The starting design was a helical minibinder of 73 residues that had no reliably predicted position on its target, austinoid biosynthesis cluster protein S from Aspergillus. All structures and effects described here were computed, and binding was never measured.

Target sequence: MSIRERLLATVSRYIAAYNEFDPSAMKTVRTVSCLTHGIAPTCKFTQSVEEHTKHMMLSRGVFRSVNASIVDDGTTVVDEGSRKVVVKVKLRCETIVGPYENEAMFIMAMDEEGTLVDGIFQFLDTACFRQFQGRLEEAHVSRD

Starting binder sequence: MDKDLKLFYDFVDNIDALTEEEKEEKKEYVESGNKDGETIFAIIIFLAALFWLKGDLTNKEALDVVDKVLENA

Folding the sequences together gives this model.
């Protein structure tokens, strides 16, 4: 298996684990030192595996299911030398306020073996996220 | 005061985005009926997720809520 094929297989395992929406599955595809970064200017964060696990547990209060899929539109980049892959991801979620869709660019750095994700940077559509926040706010007010 | 209810009150009281009236309404809701600890914890997680995703809680504040619930589970 080529380095390129190995890196892409690791991305596929990460996406599959992401879609299980389960902290145990997500731990199997990342190194223990993996950091997850939100890099959109109005939605920045950095999370360890433990912090990400807690936020995933928390998000189950709002999200019922998560479906991430790689967008095959020619934007995928594989850099074998740095063991980085850039993919565009379509997010489709079922939530307590109905469907939520977004798109994000994921920049994923792999460990030395190329088999686990050691770092991930996420840039999502913040206008889309802001609309979703508005739906959550409206639902909270309506229920009170 | 029941330990689980105290956890809920402390959580609600620390949400700056809520008015005093809104805090009282949520306390009255959780007090209604005979809610067990698991139900109270589920309500805390639901509200924390809602406020976190709305931007009313920081990532750190949200993690602290998760930690508090896990400590009492």
């Amino acid at each position: 298996m080529s380095i390129r094929e190995r890196l892409l297989a690791t991305v596929s395992r990460y996406i599959a684990a992401y879609n299980e929406f389960d902290p145990s599955a997500m731990k199997t595809v990342r190194t223990v030192s993996c950091l997850t970064h939100g890099i959109a200017p109005t939605c920045k964060f950095t999370q360890s595996v433990e912090e990400h696990t807690k936020h995933m547990m928390l998000s189950r209060g709002v999200f019922r299911s998560v479906n991430a899929s790689i967008v095959d539109d020619g934007t995928t980049v594989v850099d074998e030398g740095s063991r980085k892959v850039v993919v565009k991801v379509k997010l489709r979620c079922e939530t307590i306020v109905g469907p939520y869709e977004n798109e994000a660019m994921f920049i994923m750095a792999m460990d030395e073996e190329g088999t686990l994700v050691d770092g991930i940077f996420q840039f999502l559509d913040t206008a889309c996220f802001r609309q979703f926040q508005g739906r959550l706010e409206e639902a909270h007010v309506s229920r009170d | 005061m029941d330990k689980d209810l105290k956890l809920f009150y402390d959580f609600v009281d620390n949400i700056d985005a809520l008015t005093e009236e809104e805090k009282e309404e949520k306390k009255e809701y959780v007090e209604s009926g005979n809610k067990d600890g698991e139900t109270i914890f589920a309500i805390i997680i639901f509200l924390a997720a809602l406020f976190w995703l709305k931007g009313d809680l920081t990532n750190k504040e949200a993690l602290d809520v998760v930690d508090k619930v896990l400590e009492n589970a």

The first candidate, L18R, was predicted to weaken binding. It replaced a hydrophobic residue in a binder loop with a charged one. Neither version docked convincingly, so contacts could not explain the difference, and Leu18 stayed.

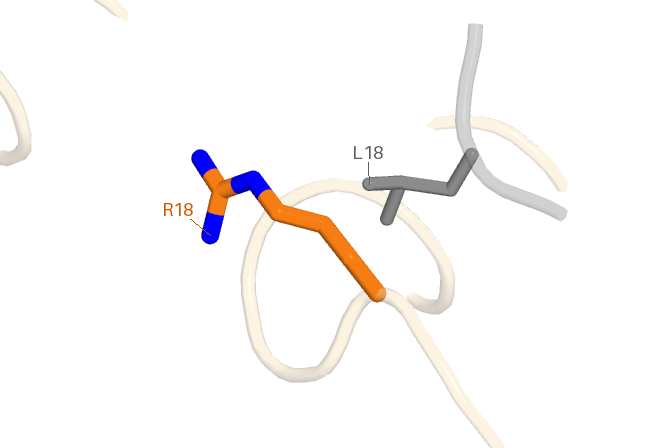
L18R, with the old binder overlaid on the new pose, the old side chain gray and the new one orange; target residues, blue elsewhere, are too distant to appear. In every panel, a dashed line is a polar contact in that particular model; a bond that most other predictions lack is treated as absent in the text.

With I45M/L50F, both in binder helix 3, predicted affinity increased greatly. The binder now took up a defined position, with Met45 against target Leu58 and Phe50 against target Ile96 and Leu136. Flexible methionine and a broad aromatic ring plausibly fitted these hydrophobic surfaces better than the branched residues they replaced, although their contributions could not be separated. Both mutations were carried forward.

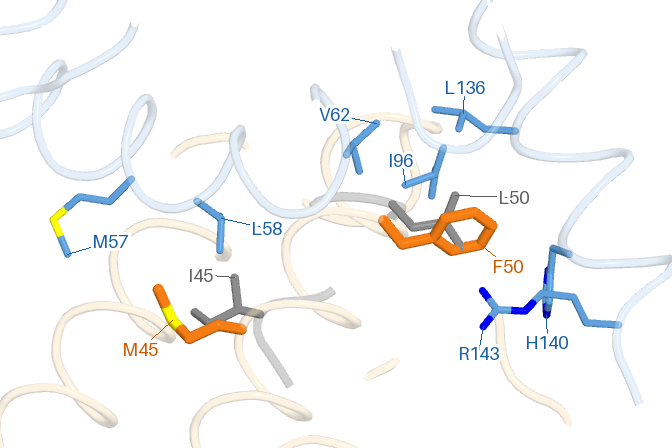
I45M/L50F among target residues including Leu58, Val62, Ile96 and Leu136.

M45I/F50K was predicted to destabilize the complex severely and was discarded. It restored isoleucine at the position facing target Leu58 and put a charge where the ring had met target Ile96 and Leu136. Docking became uncertain again, consistent with the cost of burying lysine among hydrophobic side chains.

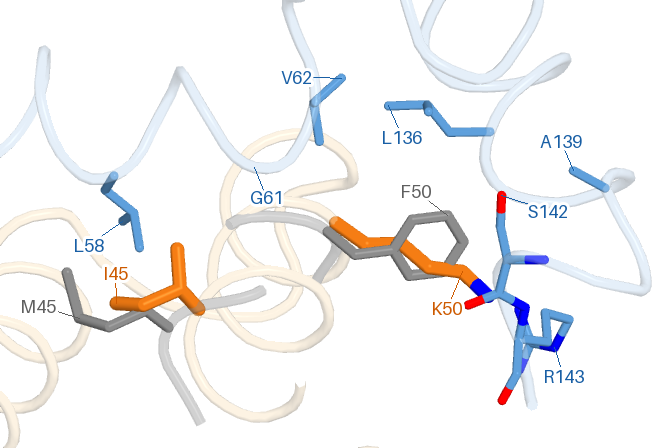
M45I/F50K with target Leu58, Val62 and Leu136.

The next candidate, L18F/A49M, had far lower predicted affinity than the best design so far. Binder Leu18 had made no lasting contact, whereas Ala49 had sat against target Leu58 and Gly61. Alanine can approach a glycine very closely, so a lack of room for methionine may explain why the binder lost its defined position.

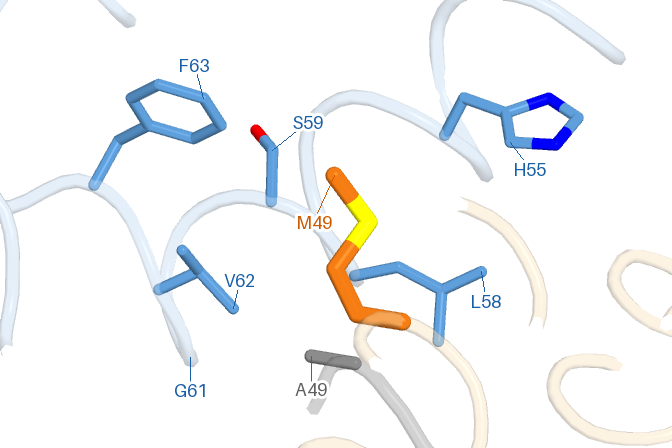
A49M beside target Leu58, Gly61 and Val62.

F50L/W52I was predicted to weaken binding sharply. It removed two aromatic groups from binder helix 3: Phe50, which had met target Ile96 and Leu136, and Trp52, which had covered target His55, Leu58 and Ser59. No dependable arrangement remained, perhaps because the smaller side chains could not span these patches.

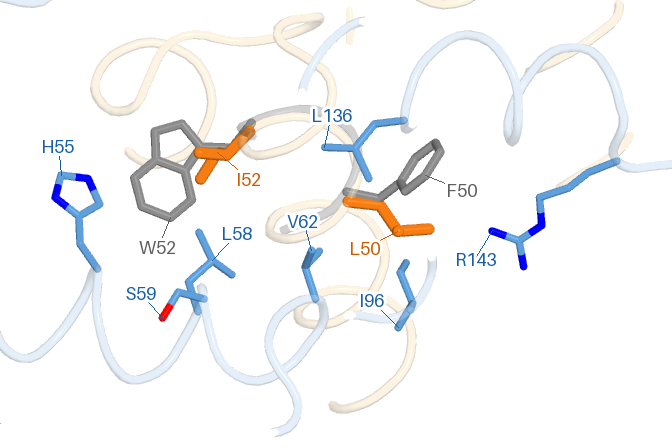
F50L/W52I overlaid on the earlier pose, with target His55, Leu58, Ile96 and Leu136.

Predicted affinity fell steeply with F50P/N59Y. Asn59, in binder helix 4, had rested against target His55 and formed a backbone hydrogen bond to it. Tyrosine may have crowded that site, while proline removed the Phe50 ring and probably disturbed helix 3. Either could account for the loss of clear docking.

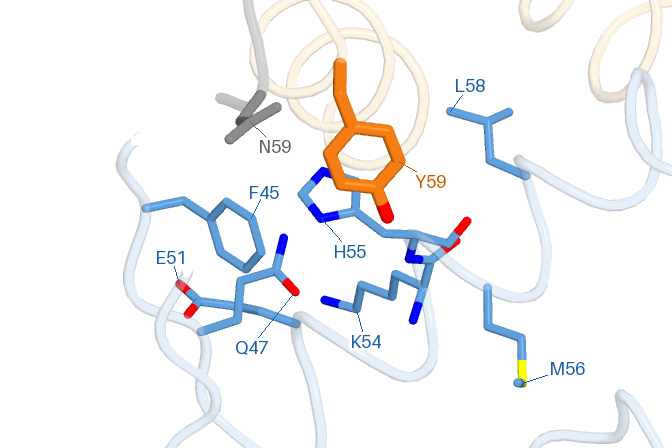
N59Y overlaid on the earlier pose, near target Phe45, Glu51 and His55.

The triple mutation L18Q/F50Q/V66T was predicted to be strongly destabilizing. All three made the binder more polar, and two affected contacts: Phe50 with target Ile96 and Leu136, and Val66, in helix 4, with target Lys54 and Leu58. Polar groups are costly to bury without hydrogen-bond partners, a possible reason that this candidate could not be placed reliably.

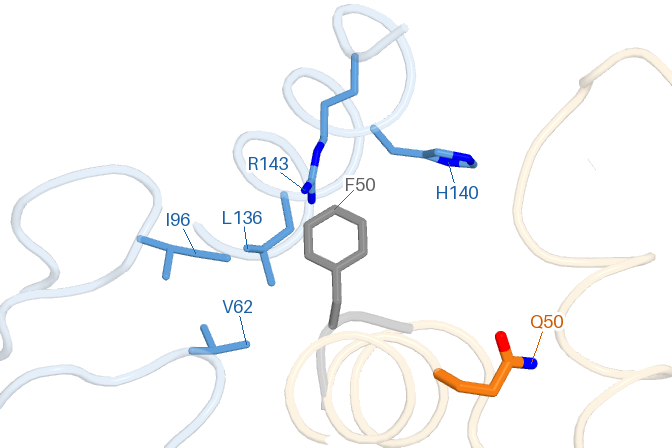
F50Q overlaid on the earlier pose, with target Val62, Ile96 and Leu136.

E22R/D56N brought a large decrease in predicted affinity. Binder Asp56, in a loop, had lain near the similarly charged target Glu137, while Glu22 in helix 2 had no consistent partner. Asparagine might have been expected to relieve repulsion, so the contacts did not explain why the placement became uncertain.

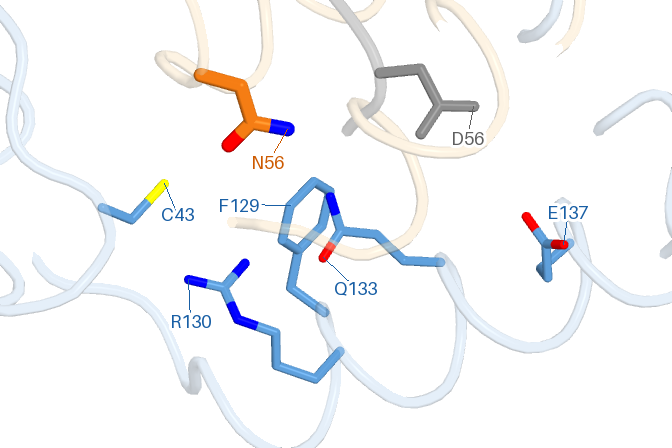
D56N overlaid on the earlier pose, near target Arg130, Gln133 and Glu137.

For E22K/A49V/L70R, the prediction was much weaker binding, with no settled orientation. Binder Glu22 had lacked a steady contact, and Leu70 in helix 4 had only grazed target Met57. Branched valine may have been too bulky where Ala49 met target Leu58 and Gly61, though the two new positive charges could also have contributed.

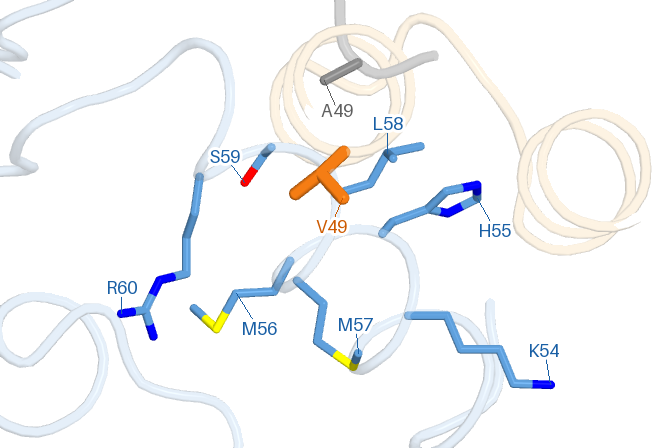
A49V overlaid on the earlier pose, with target Met57, Leu58 and Ser59.

A48Y/K54S/N59H was predicted to destabilize the complex greatly. Binder Lys54, in helix 3, had lain against target Leu136 and formed a salt bridge with target Glu137, a double role that short, neutral serine could not fill. The other mutations enlarged side chains near target Leu58 and His55, so the uncertain docking had several possible causes.

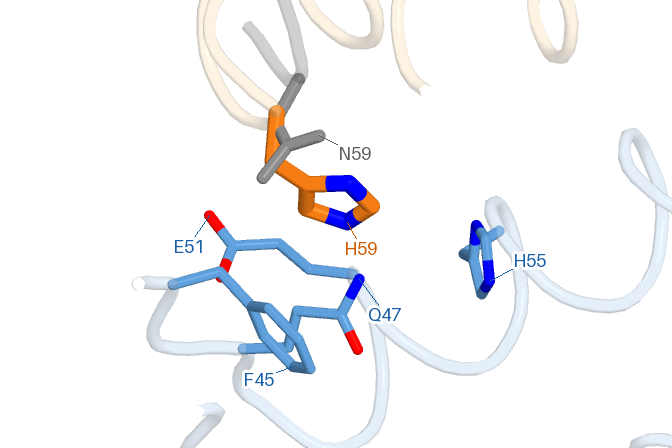
N59H with target Phe45, Gln47, Glu51 and His55.

A62V/V66A, within binder helix 4, lowered predicted affinity substantially. Binder Val62 now pressed on target Leu58, which alanine had only brushed. Ala66 kept its contact with target Leu58 but no longer reached target Lys54, and binder Ala49 parted from target Gly61. Bulk added at one turn apparently did not replace bulk removed from the next.

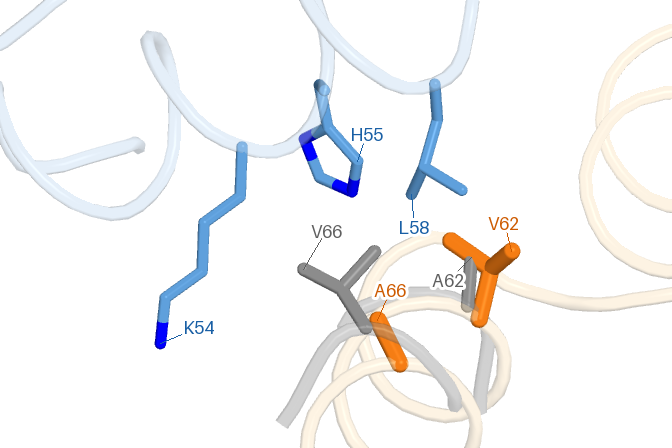
A62V/V66A facing target Lys54, His55 and Leu58.

The single mutation F46A was predicted to strengthen binding. Phe46, in binder helix 3, had touched target Gly61, Ile96 and Arg143, whereas alanine made no persistent contact. Elsewhere, however, binder Glu22 gained a hydrogen bond to target His140, and binder Lys54 settled against target Glu137. The ring may have been preventing a better fit despite its own contacts. F46A joined I45M/L50F in the best design so far.

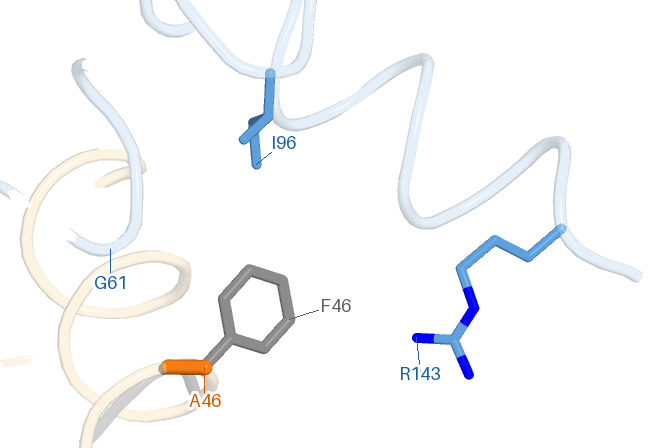
F46A with target Gly61, Ile96 and Arg143.

On this background, F50P/L53V/N59Y was predicted to weaken binding drastically and left no clear binding mode. Binder Leu53 had nestled among target Ser59, Val62 and Phe63, with a backbone hydrogen bond to target Gln133. Valine has less reach, but F50P/N59Y had already been damaging together, so the effect of L53V remained unknown.

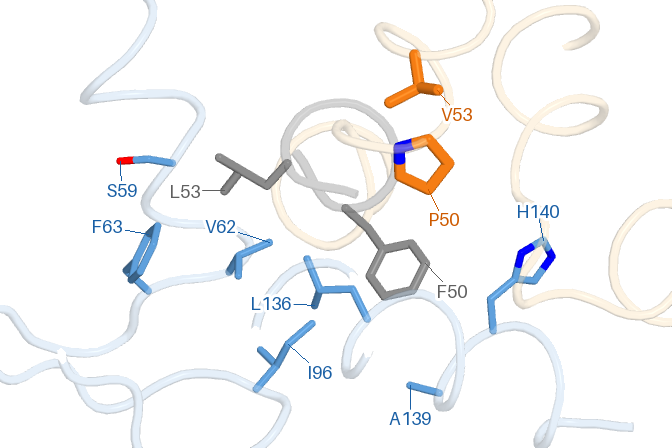
F50P/L53V overlaid on the earlier pose, with target Val62, Phe63, Ile96 and Leu136.

When V66A was made alone, predicted affinity decreased sharply. The shortened side chain again touched target Leu58 but not target Lys54, and the hydrogen bond from binder Glu22 to target His140 disappeared. This isolated the value of Val66, whose two additional carbon atoms probably helped support the whole binder in position.

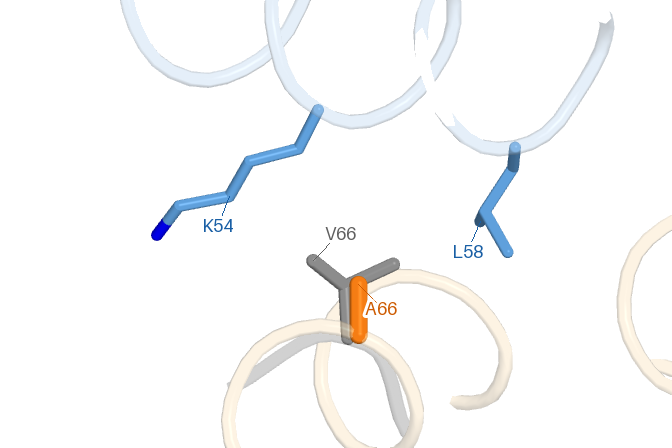
V66A beside target Lys54 and Leu58.

A49D was predicted to be highly destabilizing. It introduced a carboxylate where the binder's methyl group had met target Leu58 and Gly61, and the binder no longer docked reliably. Buried charge was a likely penalty, but the methionine and valine candidates suggested that size mattered too.

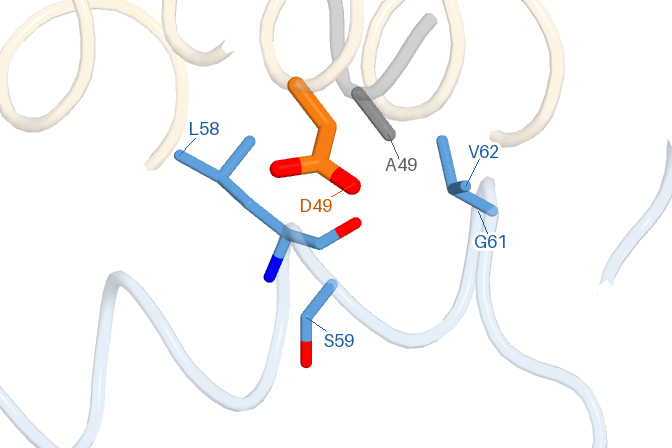
A49D with target Leu58, Ser59, Gly61 and Val62.

With A48F/K54R, binding was predicted to be far weaker and the placement was unresolved. Binder Lys54 had contacted target Leu136, Glu137 and His140, forming a salt bridge to the glutamate and a hydrogen bond to the histidine. Arginine kept the charge but changed its geometry. Alternatively, phenylalanine may not have fitted where Ala48 had skimmed target Leu58.

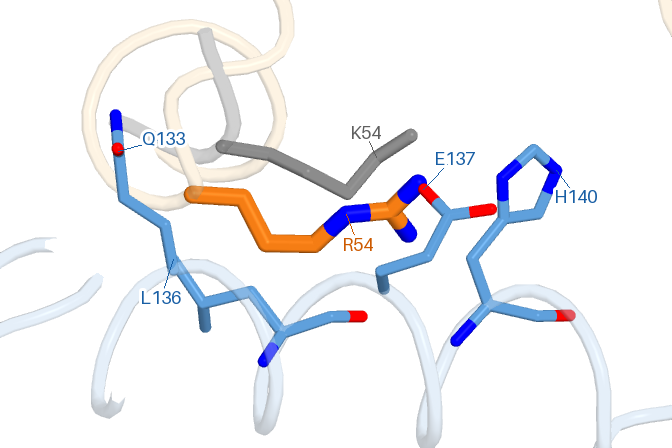
K54R overlaid on the earlier pose, with target Leu136, Glu137 and His140.

A48G/A49G/L70E was predicted to stabilize the complex. Gly48 still skimmed target Leu58, while Gly49 exchanged alanine's firmer contacts for light ones with target Leu58 and Val62. Binder Met45 gained a contact with target Met57. Glycine usually costs helix stability, but here it may have let the helices sit more snugly. Glu70 lightly touched target Lys54 and Met57, where leucine had lacked a steady contact, and may have added attraction to the lysine. All three mutations were retained, with no way to assign the gain to one.

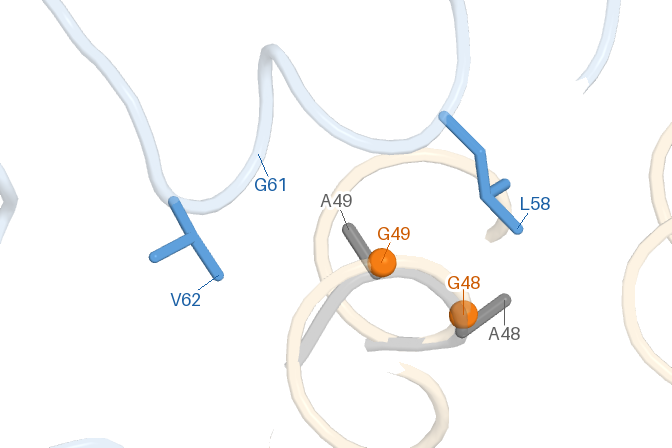
A48G/A49G opposite target Leu58, Gly61 and Val62.

L47R/K54S reduced predicted affinity by a wide margin. Binder Leu47 had made no regular contact, and arginine only just reached target Asp144. Ser54 lost the salt bridge to target Glu137 and the hydrogen bond to target His140, keeping only glancing contacts. The binder also shifted, losing the hydrogen bond from Glu22 to target His140 and the contact of Trp52 with target Ser59. These losses suggested an anchoring role for the lysine, although L47R may have shared responsibility.

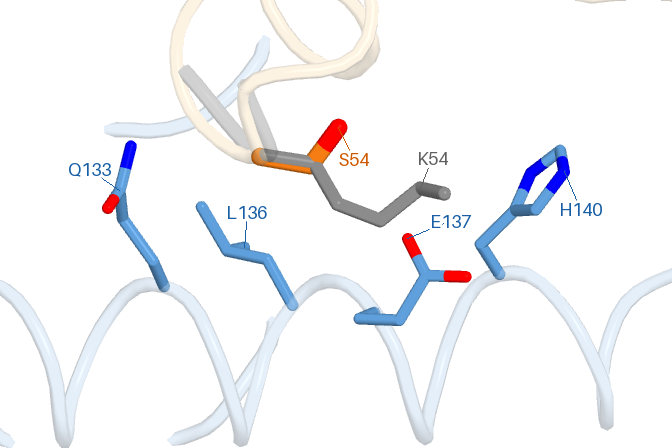
K54S with target Gln133, Leu136, Glu137 and His140.

G49I/K54D was predicted to weaken binding severely and was rejected. Isoleucine added bulk opposite target Leu58 and Val62, while aspartate replaced the partner of target Glu137 with a like charge. Crowding, repulsion or both could explain the absence of a well-defined complex.

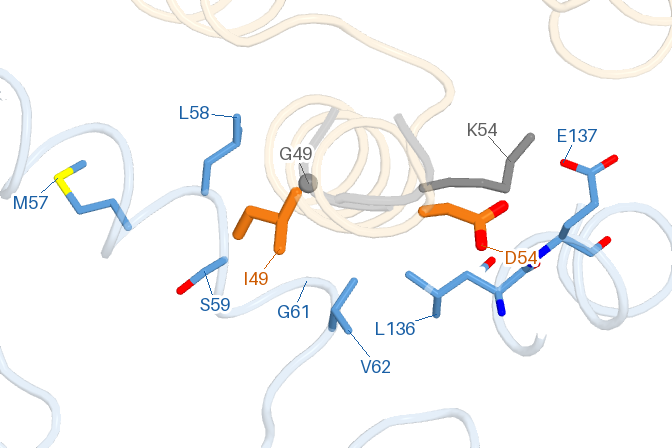
G49I/K54D overlaid on the earlier pose, with target Leu58, Val62, Leu136 and Glu137.

The best design overall carried I45M/F46A/A48G/A49G/L50F/L70E. Its interface was modelled with confidence, and its predicted affinity was far above that of the starting design.

Final binder sequence: MDKDLKLFYDFVDNIDALTEEEKEEKKEYVESGNKDGETIFAIIMALGGFFWLKGDLTNKEALDVVDKVEENA

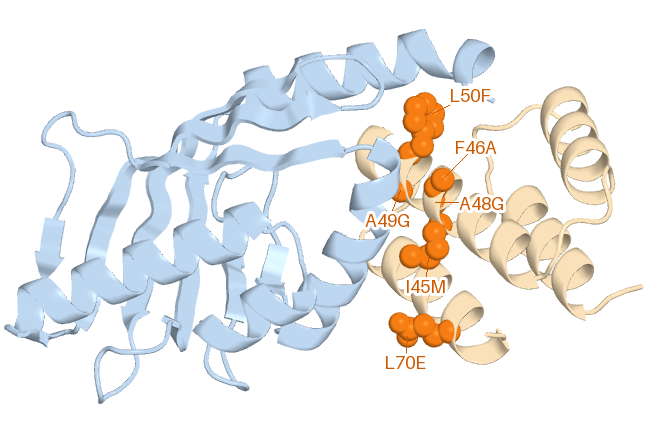
The final complex, with the target pale blue, the binder pale orange and side chains that differ from the start shown as orange spheres.

Against this target, the predictions favored hydrophobic side chains along binder helix 3. Met45 lay against target Met57 and Leu58, and aromatic Phe50 against target Val62, Ile96, Leu136 and His140. Trp52 covered target His55, Leu58 and Ser59, while Leu53 reached target Val62 and Phe63. Small residues were preferred beside these anchors, with alanine at binder position 46 and, as part of a combined change with L70E, glycine at 48 and 49. On helix 4, valine was much better than alanine at position 66, where it met target Lys54 and Leu58 alongside the contacts of binder Leu63.

Complementary polar groups completed the predicted interface. Binder Lys54 paired with target Glu137 and, like binder Glu22, hydrogen-bonded to target His140. Binder Asn59 met target His55, and binder Asp67 formed a salt bridge with target Lys54. Although most were tested only in combination, the changes that the predictions disfavored were bulk at binder positions 48 and 49, charge at 49, loss of the rings at 50 and 52, and replacement of the lysine at 54.